Mutations in a minibinder against a YorD domain-containing protein

The target is the bacteriophage SP-beta YorD domain-containing protein from Lacticaseibacillus saniviri, or possibly one domain of it.

Target sequence: MTEQTNLITVYRSRPYPGEFFSVAYLQEGTPVAYPFTTTPVPDELQDKLVRFDWSTKQWIDTSDEAYLAQLNALQSQNTALTKQLAAAQSAGLKNQETIKAQQQQLIALTKQLAALHVTPEQPAEDNKEEA

Starting binder sequence: SLPIYRRGGKYTKEQVQEMYNMADKYSKEYPGDRKKASRLFRDWWRKNYGDLDYVYNQLMDYFFPQ

All structures and outcomes described here are computed predictions, untested by experiment.

The first mutant has alanine in place of Gly8 and arginine in place of Lys13. It is predicted to roughly match the parent sequence, meaning the best design so far, which is retained. Ala8, in the binder's N-terminal loop, loses the backbone hydrogen bond to target Glu19. Arg13, in the first helix, reproduces lysine's hydrogen bond to the target Leu7 backbone and its packing against target Tyr25.

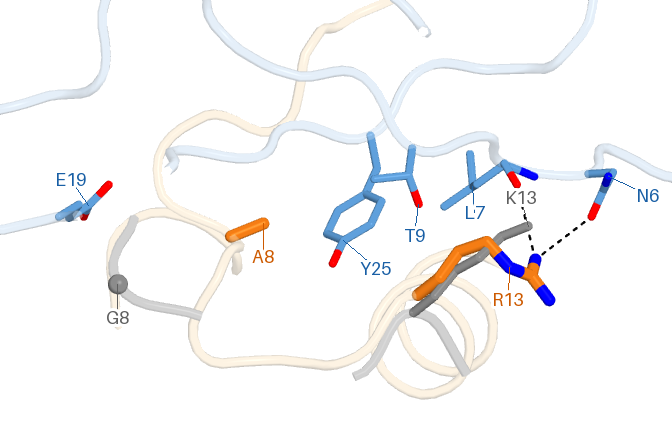
Arg13 and Ala8 near target Leu7, Glu19 and Tyr25, with old side chains gray, new ones orange and target residues blue. Throughout, dashed lines are the polar contacts of just the one model drawn; a bond that most other predictions lack is treated as absent in the text.

Versus the parent sequence, a mutant with threonine in place of Ser1, phenylalanine in place of Arg6 and isoleucine in place of Arg7 is predicted to bind about equally well and is not kept. The binder shifts, and position 6 pairs its backbone with target Tyr25 instead of Val23. New packing of binder Tyr5 against target Val10 and Leu26 may offset backbone bonds lost by binder Ile4 and Gly8.

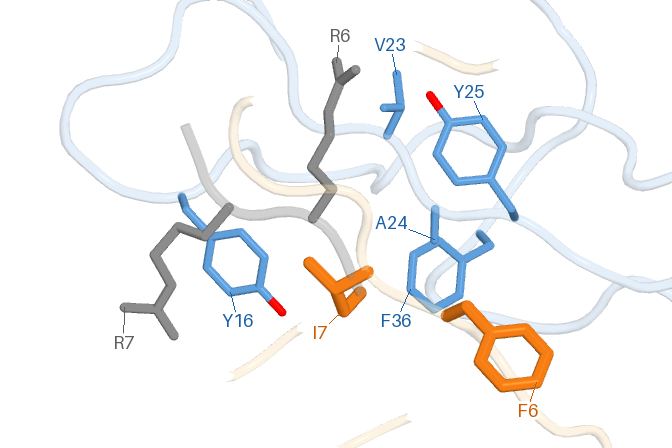
Phe6 and Ile7 near target Tyr16, Val23 and Tyr25, with the old binder overlaid on the new pose.

Carrying lysine in place of Arg6 and phenylalanine in place of Arg7, the binder is greatly impaired in predicted binding. The parent's arginines lie against target Val23 and Tyr25, and Tyr16 and Glu19, respectively. The mutant cannot be placed reliably, so its contacts offer no explanation.

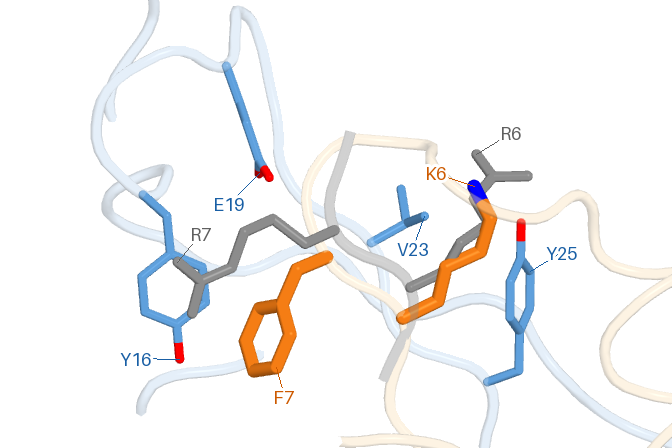
Lys6 and Phe7 with target Tyr16, Glu19, Val23 and Tyr25.

With phenylalanine in place of both Ile4 and Gly8, and isoleucine in place of Tyr11, modelled binding moves sharply downward. No dependable pose emerges. A bulky ring may disturb the loop where glycine bonds to target Glu19, but that mutation is not isolated.

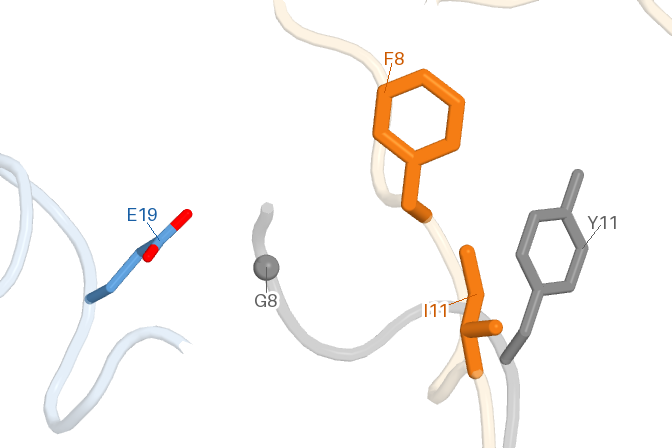
Phe8 and Ile11 with target Glu19, overlaid on the parent's pose.

Should the binder carry lysine in place of Gln17 and tryptophan in place of Asn21, its affinity is expected to fall. In the parent helix, Gln17 hydrogen-bonds to the backbone of target Thr5 and Leu7, while Asn21 only grazes the target. Losing the glutamine amide may matter, though the mutant's placement is uncertain.

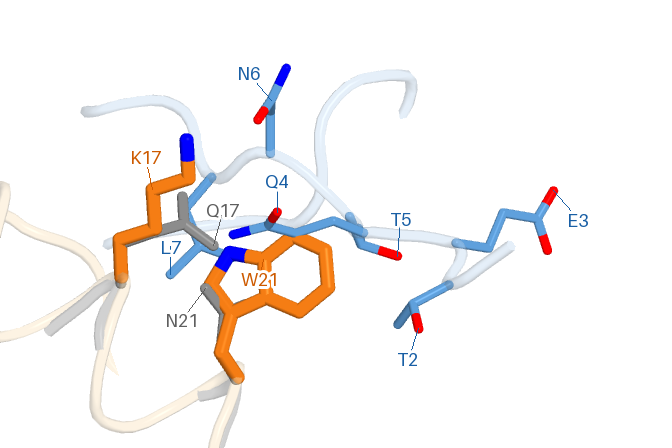
Lys17 and Trp21 with target Gln4, Thr5 and Leu7, overlaid on the parent's pose.

Judged against the parent sequence, a mutant with isoleucine in place of Leu2 and leucine in place of Pro3 has a firmer predicted hold. Leu2 made little contact, whereas Ile2 rests against target Gln27 and bonds to it through its backbone. Leu3 extends proline's contact with target Leu26 to Ala24 and Phe36, plausibly covering this hydrophobic patch better. Both mutations are carried forward.

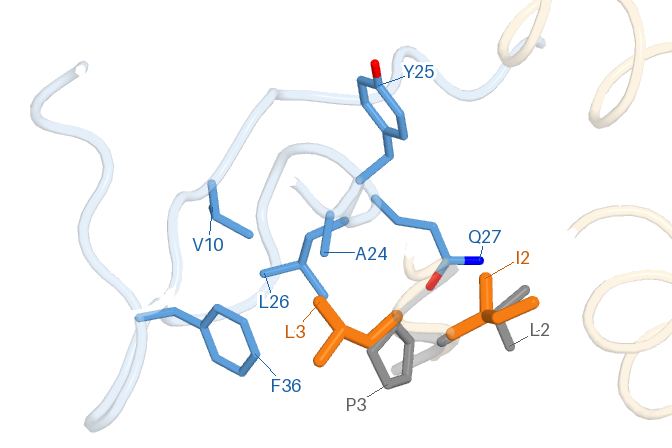
Ile2 and Leu3 near target Ala24, Leu26, Gln27 and Phe36.

If glutamate is put in place of Tyr5 and proline in place of Arg6, the parent sequence is predicted to be outperformed. Tyr5 lay against target Tyr16 and Phe36; Glu5 forms a salt bridge with target Arg12 and a hydrogen bond to Tyr16. Pro6 still touches target Tyr25 but gives up the backbone bond to Val23, a loss the charge pairing may outweigh. This mutant becomes the parent sequence.

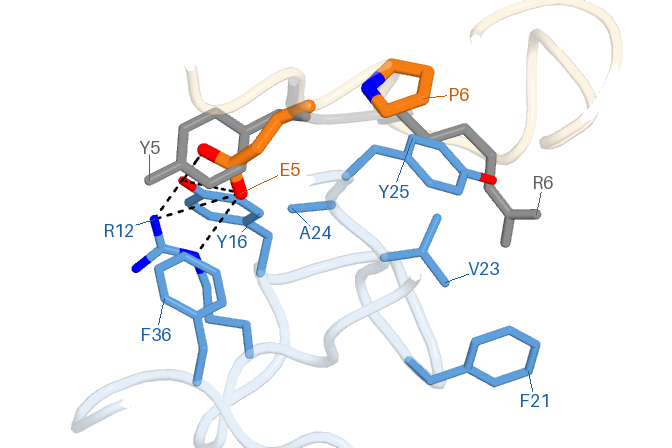
Glu5 and Pro6 near target Arg12, Tyr16, Val23 and Tyr25.

Versus that parent, a mutant with arginine in place of Lys13 and lysine in place of Tyr20 is predicted to bind far worse. The binder shifts, position 13 loses its hydrogen bonds, and Lys20 touches target Leu7 without tyrosine's contacts to Thr5 and Gln27. Since Arg13 was tolerated earlier, removing the tyrosine is the likelier cause.

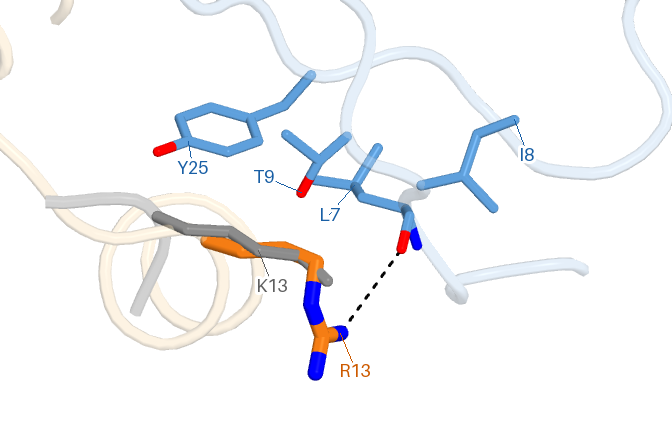
Arg13 near target Leu7 and Tyr25.

Carrying histidine in place of Glu5 and glutamine in place of Pro6, the binder is impaired in predicted binding. His5 meets target Phe36 but loses the links to Arg12 and Tyr16. Gln6 adds a hydrogen bond to target Tyr25 and contact with Val23, apparently too little to compensate.

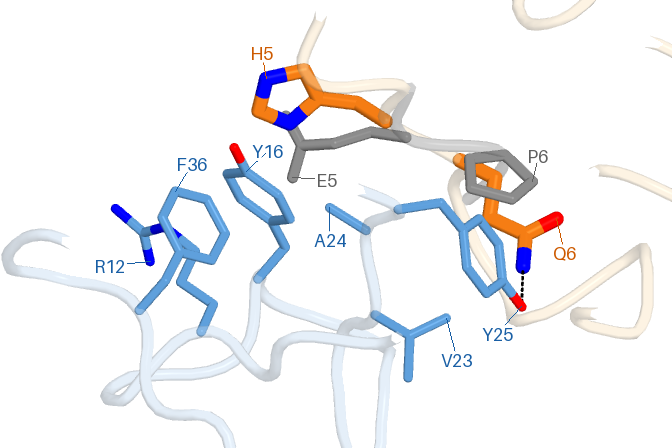
His5 and Gln6 near target Arg12, Tyr16, Tyr25 and Phe36.

With phenylalanine in place of Arg7 and arginine in place of Asn21, modelled binding moves steeply downward. Phe7 stays against target Tyr16 but cannot form arginine's salt bridge to target Glu19, a plausible source of the decline. Arg21 scarcely reaches the target, and binder Tyr62 loses its hydrogen bond to target Gln27.

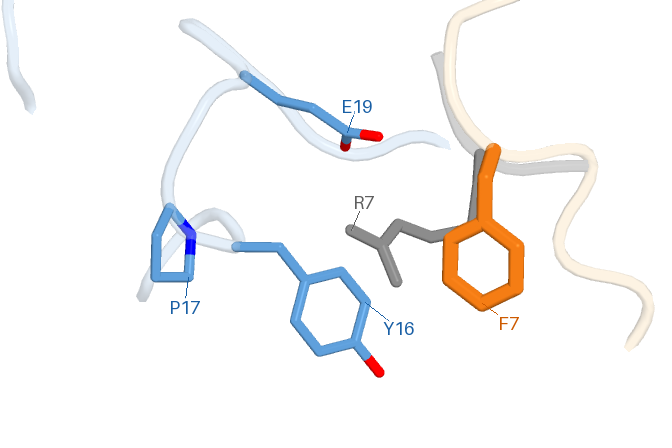
Phe7 near target Tyr16, Pro17 and Glu19.

Should the binder carry tryptophan in place of Pro6 and asparagine in place of Gln17, its affinity is expected to fall greatly. Tryptophan might crowd target Tyr25, where proline sat, and the shorter amide might reach the target backbone less easily. Without a trustworthy pose, both ideas are conjecture.

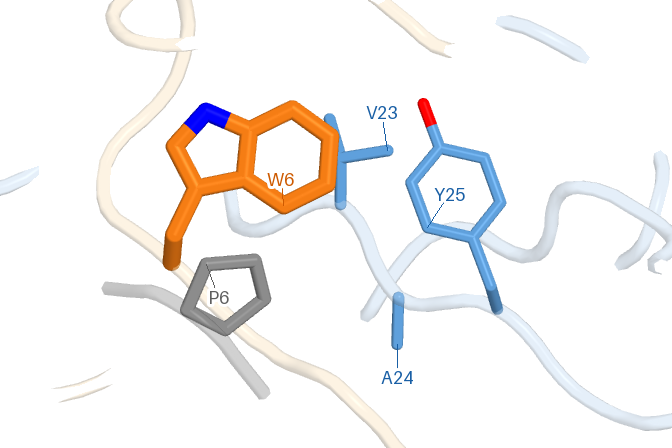
Trp6 with target Val23, Ala24 and Tyr25.

Judged against the parent sequence, a mutant with phenylalanine in place of Ile4 and threonine in place of Glu5 has a looser predicted hold. Phe4 preserves the backbone pairing with target Tyr25 and adds contact with Leu7. The short, neutral Thr5 loses the bonds to target Arg12 and Tyr16, which probably accounts for the decline.

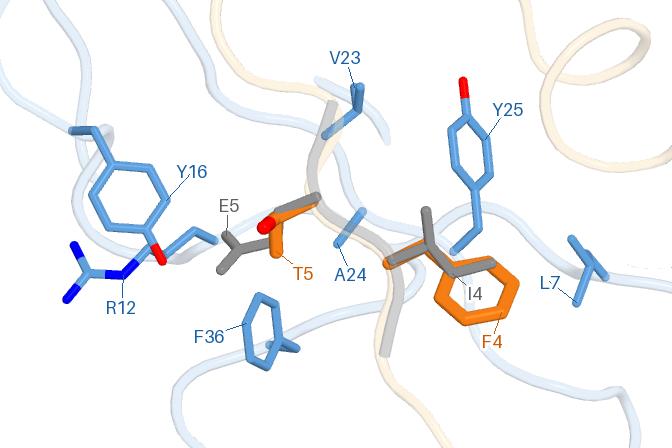
Phe4 and Thr5 near target Leu7, Arg12, Tyr16 and Tyr25.

If isoleucine is put in place of Val16 and lysine in place of Tyr20, the parent sequence is predicted to remain the better binder. Ile16 meets target Tyr25 as valine did. Lys20 bonds to the target Thr5 backbone but again loses Gln27, suggesting that tyrosine's ring and hydroxyl suit this site better.

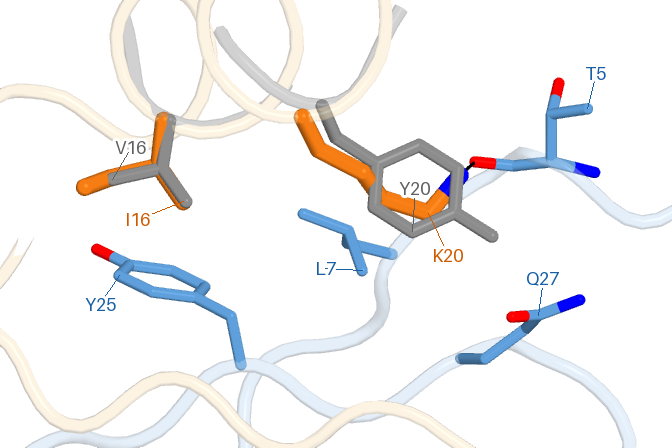
Ile16 and Lys20 near target Thr5, Leu7, Tyr25 and Gln27.

Versus the parent sequence, a mutant with glutamine in place of Glu5, arginine in place of Pro6 and asparagine in place of Gln17 is predicted to bind far worse. Gln5 keeps the hydrogen bond to target Tyr16 but lacks the charge to pair with Arg12. Arg6 regains backbone pairing with target Val23, and Asn17 retains glutamine's contacts. Binder Lys13 loses its bond to target Leu7, so the damage may extend beyond the salt bridge.

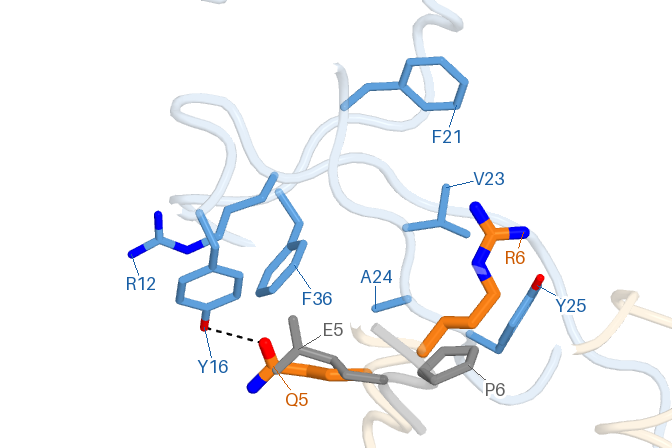
Gln5 and Arg6 near target Arg12, Tyr16, Val23 and Tyr25.

Carrying tyrosine in place of Glu5 and asparagine in place of Gly8, the binder is essentially unchanged in predicted binding, and the parent sequence stays. The salt bridges to target Arg12 and Glu19 both disappear. However, Tyr5 hydrogen-bonds to target Glu19 and both new residues rest against it, which may compensate.

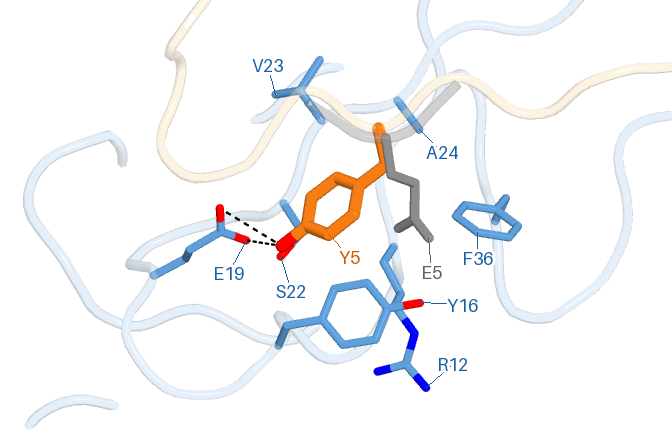
Tyr5 near target Arg12, Tyr16 and Glu19.

With valine in place of Leu3, asparagine in place of Gly8 and isoleucine in place of Val16, modelled binding moves upward. Val3 keeps target Leu26 and Phe36 but loses Ala24. Asn8 adds packing to the backbone bond with target Glu19, and Ile16 remains on target Tyr25. No single mutation can be credited, and all three are carried forward.

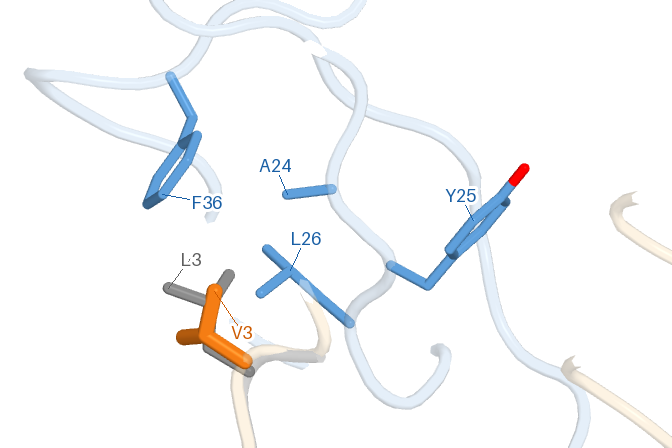
Val3 near target Ala24, Leu26 and Phe36.

Should the binder now carry tyrosine in place of Glu5 and valine in place of Ile16, its affinity is expected to fall. Val16 still contacts target Tyr25. Tyr5 again trades target Arg12 for Glu19, while binder Arg7 loses target Tyr16 and Glu19, suggesting that the two binder side chains compete for one site.

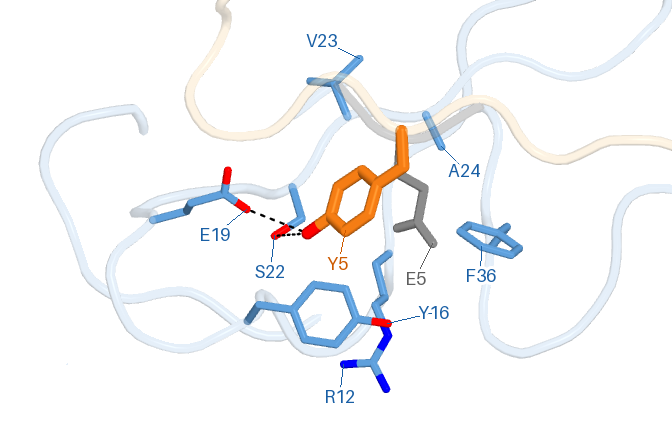
Tyr5 beside target Arg12, Tyr16 and Glu19.

The best design combines Ile2, Val3, Glu5, Pro6, Asn8 and Ile16. It is predicted to bind far better than the starting binder, with a confidently modelled interface.

Final binder sequence: SIVIEPRNGKYTKEQIQEMYNMADKYSKEYPGDRKKASRLFRDWWRKNYGDLDYVYNQLMDYFFPQ

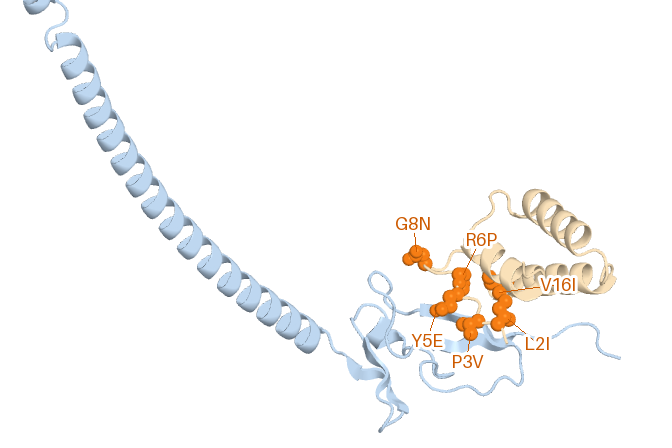
The final complex, with the target pale blue, the binder pale orange and side chains that differ from the start as orange spheres.

The predictions favor a binder loop that follows the target strand around Tyr25, pairing with its backbone at binder position 4. Aliphatic side chains at positions 2 and 3 cover target Gln27, Leu26 and Phe36. Glutamate at 5 and arginine at 7 complement target Arg12 and Glu19, with proline at 6 and asparagine at 8 fitting alongside. In the helices, they favor a branched hydrophobic residue at 16 against target Tyr25, hydrogen-bonding Lys13 and Gln17 facing the target backbone, and tyrosines at 20 and 62 for target Gln27. They disfavor lysine at 20, phenylalanine at 7 and uncompensated loss of the charge at 5. Replacing Gln17 or placing bulky rings at 8 also looks unfavorable, although every such mutation was assessed together with others.